Side-chain changes in a nanobody modelled against an Actinomycetota DUF3293 protein

The surface covered by the binder combined acidic side chains on a helix, a stretch of strand with available backbone groups, and loops presenting glycine, valine, proline and aspartate. It belonged to a DUF3293 domain-containing protein from Actinomycetota, and the binder was a 115-residue nanobody. Nothing was measured at the bench: all structures and effects on binding were model predictions.

Target sequence: MASAYGSDEIWEVFDDSIVRIRVAPERWITYGVDPCPYPEPLFGVTGWNPGEERPLDDNERANDRLAERLRAEGIEHVDAVGSAPDHSWSEPGFVLIGTDRATALRLAREFGQLAIHEMTRGRLGVVKTGITTPDAE

Starting nanobody: QVQLQESGGGLVQAGGSLRLSCAVSGITFSRSTLYWYRQAPGKQRELVAIILRNGDAEYADSAKGRFTISRDNTKNTVYLQMDNLKPEDTAVYYCNALRSGRFYWGQGTQVTVSS

A model of the two together, with the target as the first chain:
């Protein structure tokens, strides 16, 4: 994961990823494998590692800010985790329920994210935000 | 049309071995993550093994040391070598592929381990 940031290989990493969704206090499902109780389309958004790896504390604060923003805008959401198929890496975030792609993209861009996930009919799609990694100075 | 076809199941005595195969067509096999799952009667389906497109493999605790997942990208086939089989390994074994955000399932092959 970390070595792919700043290269085109990051898109293959996103394309290979899975999303687990919290559907009850102690129950998680994998989108596309398990039945999902939420109406589609669903959107996965995170504050984690915006375009590059960040310290854990920064990532936790970014997700706290994202959750706070979702509550302030009245956007229904649940906890989610994007990860490698073998769980060798994972990024906590949220699945947005009852909203649209434009809203998810706006929030992702505000949080510096390269992509969101869009979930329909059992497929986890990658939608680019248009943000690029800035050149080093 | 995506197709996953398992083969190699059957009846085997405890302590024996079987090799399962899964032939995949309709997706780019070399860019897919491959899985073996199993489901015993009355139980939930459980993960057995994963093999990534680079060949790295991971196993459920119940499979470690006894089962080996492998892939042959020239034959579009994923394998599960099962050694030292136990009666609790009795299940339908399913091949599964993850490609471009979608999971594809085979029909399953029965493995029965007699004591």
């Amino acid at each position: 994961m970390a070595s792919a940031y700043g290269s085109d290989e990051i898109w293959e990493v996103f394309d290979d990823s899975i999303v687990r969704i919290r559907v009850a206090p102690e129950r998680w499902i994998t989108y596309g494998v398990d039945p999902c109780p939420y109406p589609e389309p669903l959107f996965g958004v995170t504050g984690w590692n915006p375009g590059e790896e960040r310290p854990l504390d920064d990532n936790e604060r970014a997700n706290d800010r994202l959750a706070e923003r979702l509550r302030a805008e009245g956007i229904e959401h649940v906890d989610a985790v994007g990860s490698a198929p073998d769980h060798s890496w994972s990024e906590p975030g949220f699945v947005l329920i009852g909203t649209d792609r434009a809203t998810a993209l706006r929030l992702a861009r505000e949080f510096g994210q390269l992509a969101i996930h869009e979930m329909t009919r059992g497929r986890l799609g990658v939608v680019k935000t248009g943000i690029t990694t800035p050149d080093a100075e | 049309q995506v197709q996953l076809q398992e083969s190699g199941g059957g009846l085997v005595q405890a302590g024996g071995s079987l090799r399962l195969s899964c032939a995949v067509s309709g997706i780019t096999f070399s860019r897919s993550t491959l899985y073996w799952y199993r489901q015993a009667p009355g139980k939930q389906r459980e993960l057995v093994a994963i093999i990534l497109r680079n060949g790295d493999a991971e196993y459920a605790d119940s499979a470690k040391g006894r089962f080996t997942i492998s892939r042959d990208n020239t034959k579009n086939t994923v394998y599960l070598q099962m050694d030292n089989l136990k009666p609790e390994d009795t299940a339908v074994y399913y091949c599964n592929a993850l490609r471009s955000g979608r999971f594809y399932w085979g029909q399953g092959t029965q493995v029965t381990v007699s004591s």

Residues were numbered sequentially along each chain, without an antibody numbering scheme. The nanobody's CDR1 and CDR2 loops met the target's Glu12, Asp16, Pro85 and Asp86, while CDR3 reached from Asp15 to the region around Leu124. Each trial altered the best design so far, called the baseline, and was compared with it.

Trial 1 put lysine in place of the binder's Glu58, a CDR2 residue that lay against the target's Asp86, with the two negative charges close together. The change was predicted to improve binding and entered the baseline. Lys58 stayed against Asp86 and formed a salt bridge with it. Relief of the repulsion was a likely cause, although the new bridge may also have contributed.

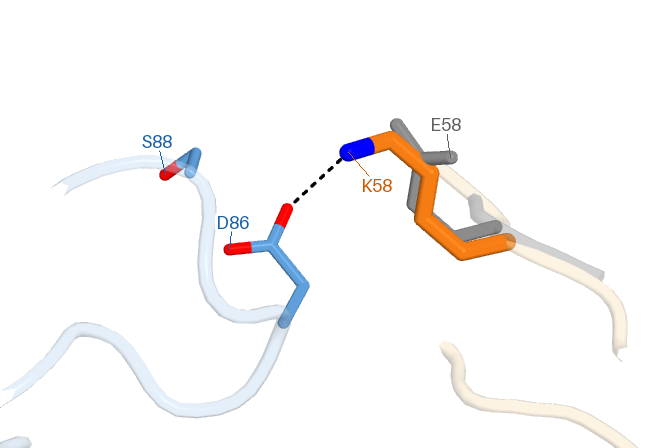
Lysine in place of Glu58 near the target's Asp86 and Ser88, with the old side chain gray, the new one orange and target residues blue. Each close-up shows one of several predicted models, with close polar atoms joined by dashes; the discussion ignores those that don't recur across predictions.

Trial 2 combined serine in place of Thr33 in CDR1 with phenylalanine in place of Gly101 in CDR3. The threonine had rested on the target's Pro85, and the glycine had made a backbone-to-backbone hydrogen bond with the target's Leu124. This variant scored far below the baseline and was dropped. The model could not place it reliably. A ring at position 101 may have obstructed the close backbone approach, but the lost threonine methyl could also have mattered.

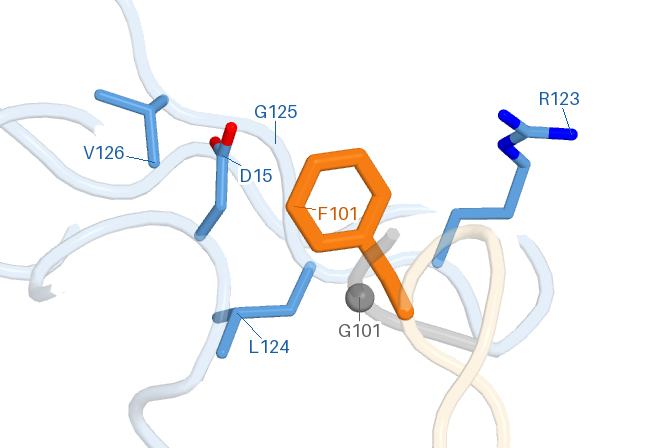
Phenylalanine in place of Gly101, with the target's Asp15, Arg123 and Leu124.

In trial 3, serine in place of Arg99 accompanied tyrosine in place of Gly101. These CDR3 residues had supplied a salt bridge to the target's Asp15 and the backbone bond to Leu124, respectively. The calculation strongly disfavored the pair, and no dependable complex emerged. Removing a complementary charge and crowding the backbone were both plausible causes.

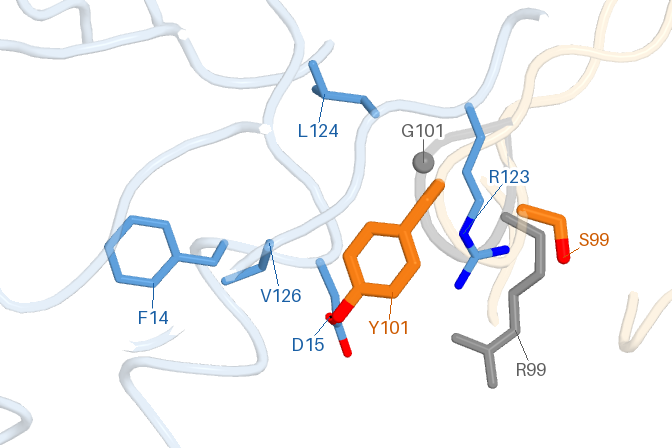
Serine in place of Arg99 and tyrosine in place of Gly101, near the target's Asp15 and Leu124.

Trial 4 introduced histidine in place of Phe103, whose CDR3 ring lay across the target's Ile18, Thr30, Gly32 and Val33. The change was predicted to be tolerated, with essentially no gain or loss, and the baseline stood. His103 retained Gly32 and Val33 but lost the others, and the binder's Leu98 left the target's Pro85. A smaller flat ring apparently sufficed here.

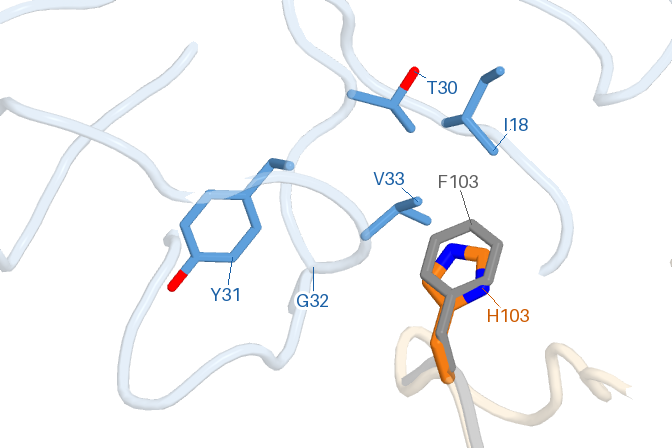
Histidine in place of Phe103, with the target's Ile18, Thr30, Gly32 and Val33.

Trial 5 altered CDR1, with tyrosine in place of Arg31 and asparagine in place of Thr33. The arginine had paired with the target's Glu12, and the threonine had touched Pro85. The result was expected to be a weaker binder and was set aside. Its position on the target was uncertain; either the missing charge or a polar amide beside the proline could have been responsible.

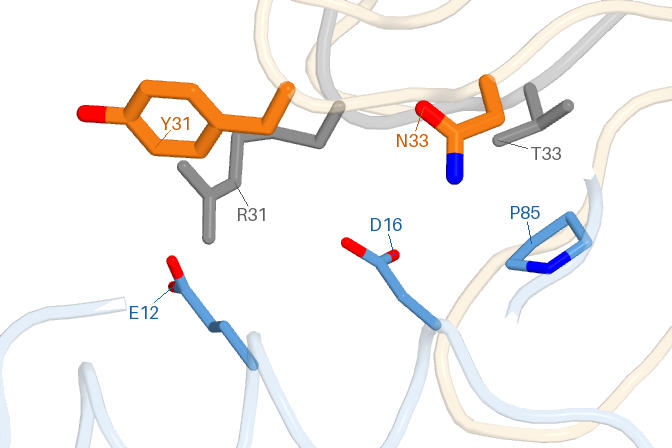
Tyrosine in place of Arg31 and asparagine in place of Thr33, with the target's Glu12, Asp16 and Pro85.

For trial 6, asparagine stood in place of Ile50, a CDR2 contact with the target's Asp86, and tryptophan in place of Phe103, on the patch around the target's Gly32. Together they were predicted to be highly damaging, and no trustworthy arrangement was found. The larger ring may not have fitted, or the asparagine may have packed poorly.

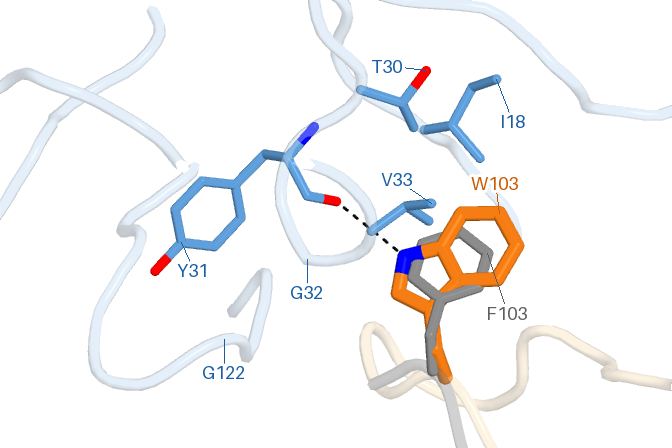
Tryptophan in place of Phe103, beside the target's Ile18, Gly32 and Val33.

Trial 7 used leucine in place of Arg102 and glutamine in place of Phe103. The CDR3 arginine had hydrogen-bonded to the backbone of the target's Arg121 and leaned on Arg123, while the phenylalanine covered Gly32 and Val33. The design scored far below the baseline. Without a reliable model of the complex, the loss of the ring could not be separated from that of the arginine.

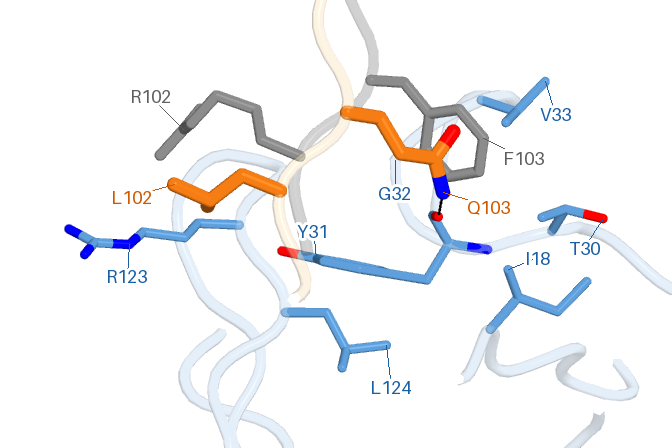
Leucine in place of Arg102 and glutamine in place of Phe103, with the target's Gly32, Val33 and Arg123.

Trial 8 placed threonine in place of Lys58, the salt-bridge partner of the target's Asp86, and lysine in place of Ser100, a CDR3 residue with a backbone hydrogen bond to the target's Arg123. The calculation strongly favored this design, which became the baseline. Thr58 only grazed Asp86, and Lys100 kept the backbone bond, so the contacts did not explain the gain. Positive charge near the target's Asp15 might have helped, but neither change was isolated. The salt bridge at position 58 was evidently dispensable in this combination.

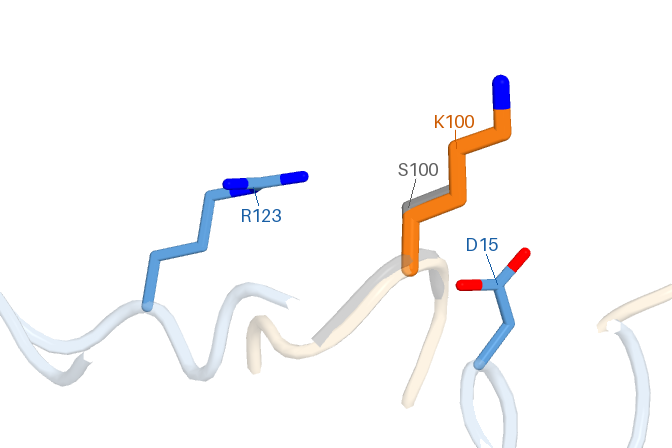
Lysine in place of Ser100, with the target's Asp15 and Arg123.

Trial 9 paired serine in place of Thr58, at the fringe of the target's Asp86, with leucine in place of Phe103, which lay on Thr30, Gly32 and Val33. The pair was predicted to impair binding severely, and the binding geometry was unresolved. Since Thr58 made so little contact, exchanging a flat ring for a branched chain was the likelier, though unproven, cause.

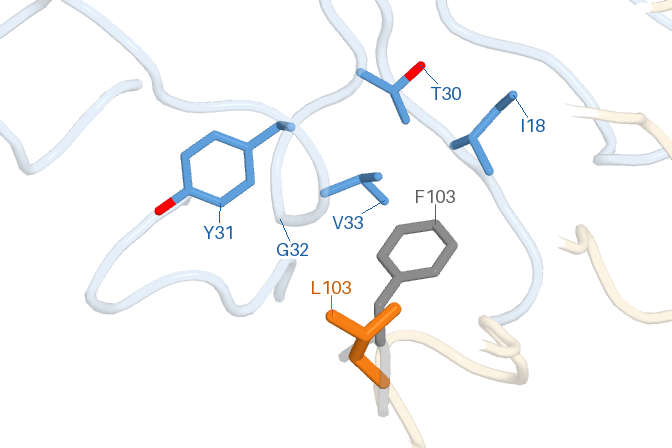
Leucine in place of Phe103, near the target's Thr30, Gly32 and Val33.

Trial 10 tested tyrosine in place of Lys100, whose contact was the backbone bond to the target's Arg123. It scored below the baseline, and lysine was retained. The bond survived, but the binder's Leu98 lost contact with Pro85. The side chain therefore mattered, perhaps because a flexible cation suited the neighborhood of the target's Asp15 better than a neutral ring.

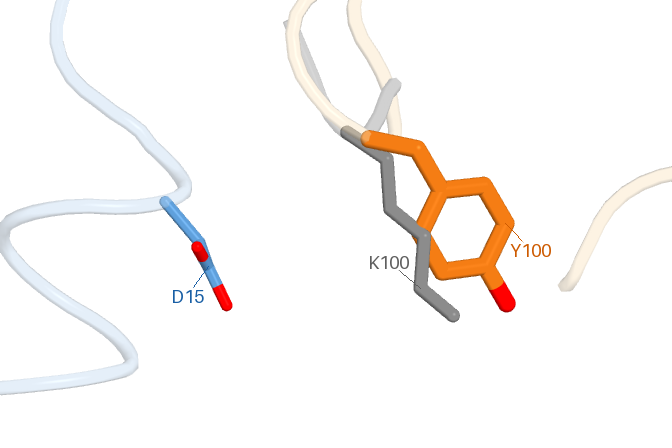
Tyrosine in place of Lys100, near the target's Asp15.

In trial 11, glutamine was put in place of Arg102, which had touched the target's Arg123 and bonded to the Arg121 backbone. The design scored about level with the baseline and was not adopted. Gln102 still lay along Arg123, but the hydrogen bond disappeared, as did the contact of the binder's Leu98 with Pro85. Neither seemed essential.

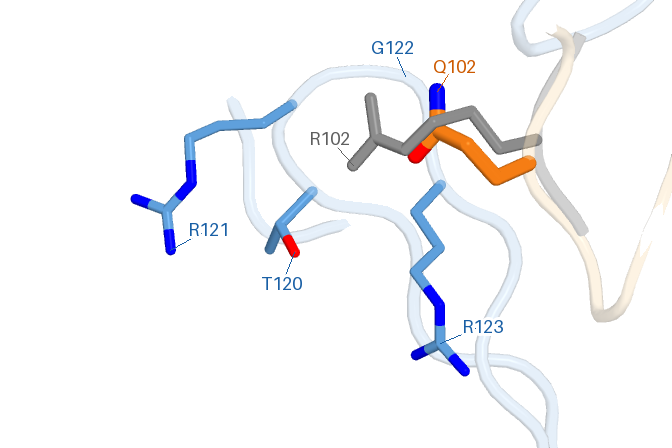
Glutamine in place of Arg102, with the target's Arg121, Gly122 and Arg123.

Trial 12 brought phenylalanine in place of Leu52, which sat in CDR2 against the target's Pro85 and Asp86, and leucine in place of Gly101, the backbone partner of Leu124. A much weaker binder was expected, and the model settled on no convincing placement. This again suggested little room at position 101, although the added bulk at 52 could have shared the blame.

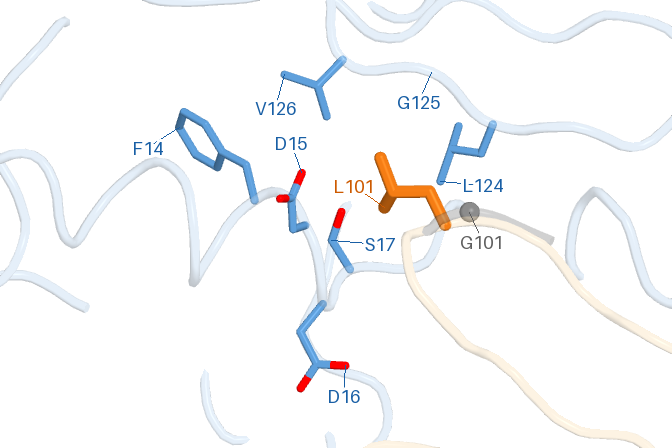
Leucine in place of Gly101, among the target's Phe14, Asp15, Ser17 and Leu124.

Trial 13 had lysine in place of Leu52, the residue spanning the target's Pro85 and Asp86. The calculation disfavored it, and leucine stayed. Lys52 gained a salt bridge to Asp86 but gave up Pro85. Nonpolar packing on the proline ring was probably worth more than an ion pair competing with water.

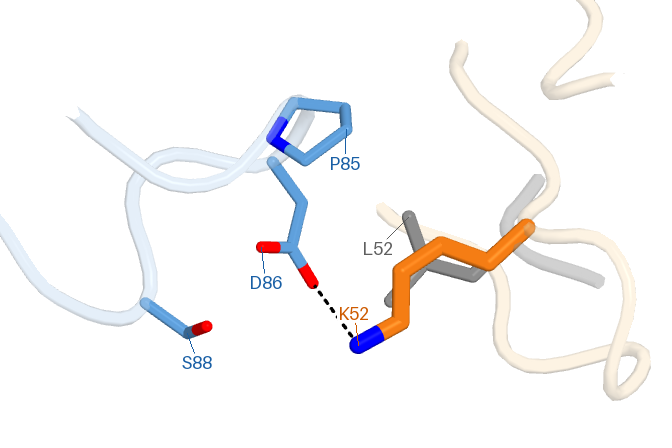
Lysine in place of Leu52, with the target's Pro85, Asp86 and Ser88.

Trial 14 combined leucine in place of Ile50, against the target's Asp86, with tryptophan in place of Leu98, a CDR3 contact with Pro85. The changes were predicted to be very damaging, leaving the complex poorly defined. Tryptophan may have been too large, though even the shifted branch point of leucine could have disturbed packing.

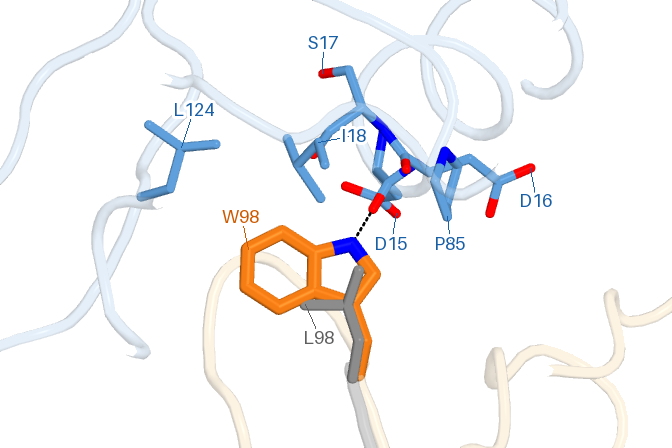
Tryptophan in place of Leu98, near the target's Asp16, Ser17, Ile18 and Pro85.

Trial 15 addressed the same contacts with the target's Asp86 and Pro85, using tyrosine in place of Ile50 and phenylalanine in place of Leu98. The variant scored far below the baseline and could not be positioned with confidence. One or both rings may have overfilled space that accommodated aliphatic chains.

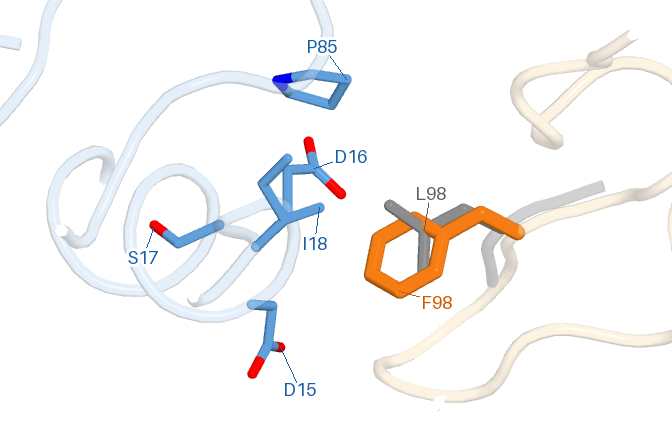
Phenylalanine in place of Leu98, with the target's Asp16, Ile18 and Pro85.

Trial 16 set tyrosine in place of Leu98, beside the target's Pro85, and valine in place of Phe103, over Thr30, Gly32 and Val33. Binding was predicted to be greatly impaired, with no credible docked structure. Crowding at 98 and lost ring packing at 103 were each consistent with earlier trials.

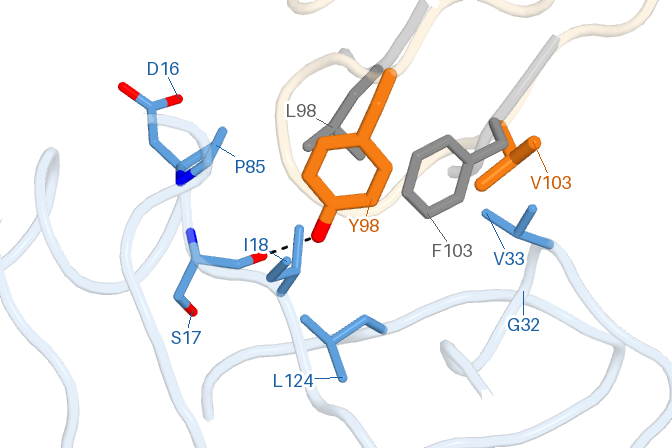
Tyrosine in place of Leu98 and valine in place of Phe103, with the target's Ile18, Gly32, Val33 and Pro85.

Trial 17 changed CDR2, with methionine in place of Leu52, on the target's Pro85 and Asp86, and lysine in place of Arg53, then salt-bridged to the target's Asp16. The pair was predicted to be advantageous and was carried forward. Both residues kept their predecessors' contacts, leaving the gain unexplained. Flexible chains of similar chemistry may simply have fitted better.

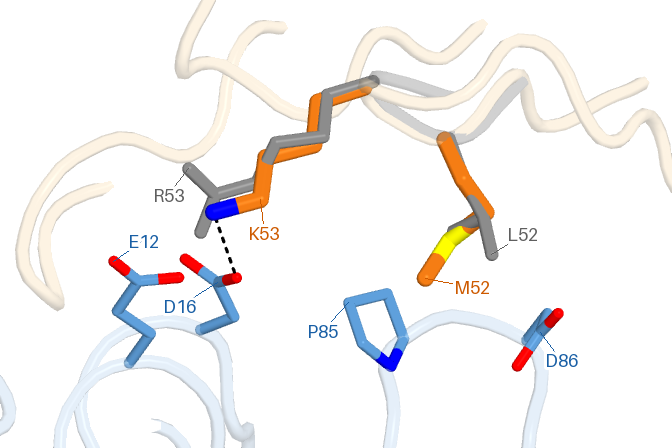
Methionine in place of Leu52 and lysine in place of Arg53, with the target's Glu12, Asp16, Pro85 and Asp86.

Trial 18 joined lysine in place of Arg31, which by then only brushed the target's Asp16, with histidine in place of Phe103, on Thr30, Gly32 and Val33. The design scored above the baseline and replaced it. Lys31 remained marginal, and His103 covered Gly32 and Val33, so no new contact accounted for the improvement. Histidine alone had been neutral in trial 4, but on a different baseline, so the credit could not be assigned.

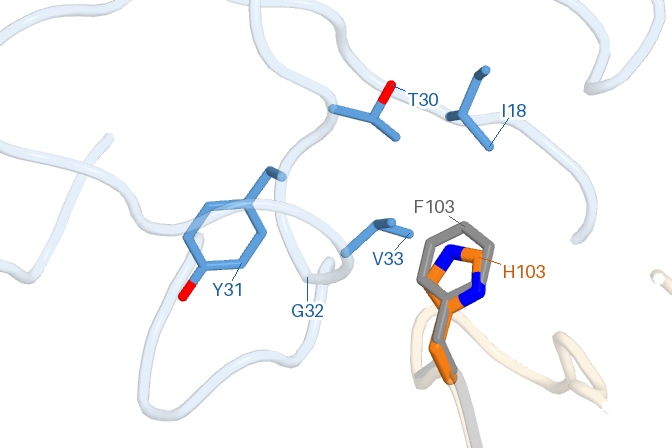
Histidine in place of Phe103, against the target's Thr30, Gly32 and Val33.

The design from trial 18 was the best overall, carrying Lys31, Met52, Lys53, Thr58, Lys100 and His103. It scored far above the starting nanobody, and its interface was predicted with confidence.

Final nanobody: QVQLQESGGGLVQAGGSLRLSCAVSGITFSKSTLYWYRQAPGKQRELVAIIMKNGDATYADSAKGRFTISRDNTKNTVYLQMDNLKPEDTAVYYCNALRKGRHYWGQGTQVTVSS

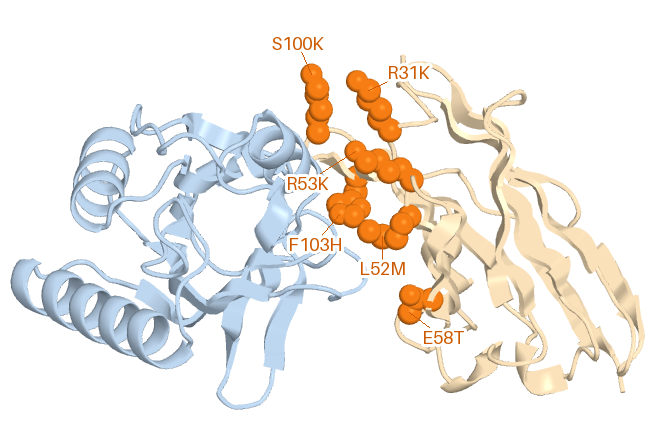
The final complex, with the target pale blue, the binder pale orange and side chains differing from the start as orange spheres.

Overall, the predictions favored a binder whose CDR3 backbone bonded to the target's Arg123 and Leu124, with lysine at 100 and glycine at 101. Position 102 accepted arginine or glutamine along Arg123, and position 103 suited a modest flat ring, histidine or phenylalanine, over Gly32 and Val33. The target's Pro85 was best covered by the binder's Thr33 and a nonpolar methionine or leucine at 52, while Asp16 was met by a cation at 53. Near the target's Asp86, lysine or threonine at 58 featured in designs that scored above the one with glutamate; the binder's Asp56 remained close to that like charge and was never varied.

The predictions argued against trading Pro85 packing for a salt bridge, and against tyrosine at 100. Bulky residues at 101, aromatics at 98, replacements for Ile50, and tryptophan or non-aromatic residues at 103 also appeared only in strongly disfavored designs, although each came with a second change, making those cautions less certain.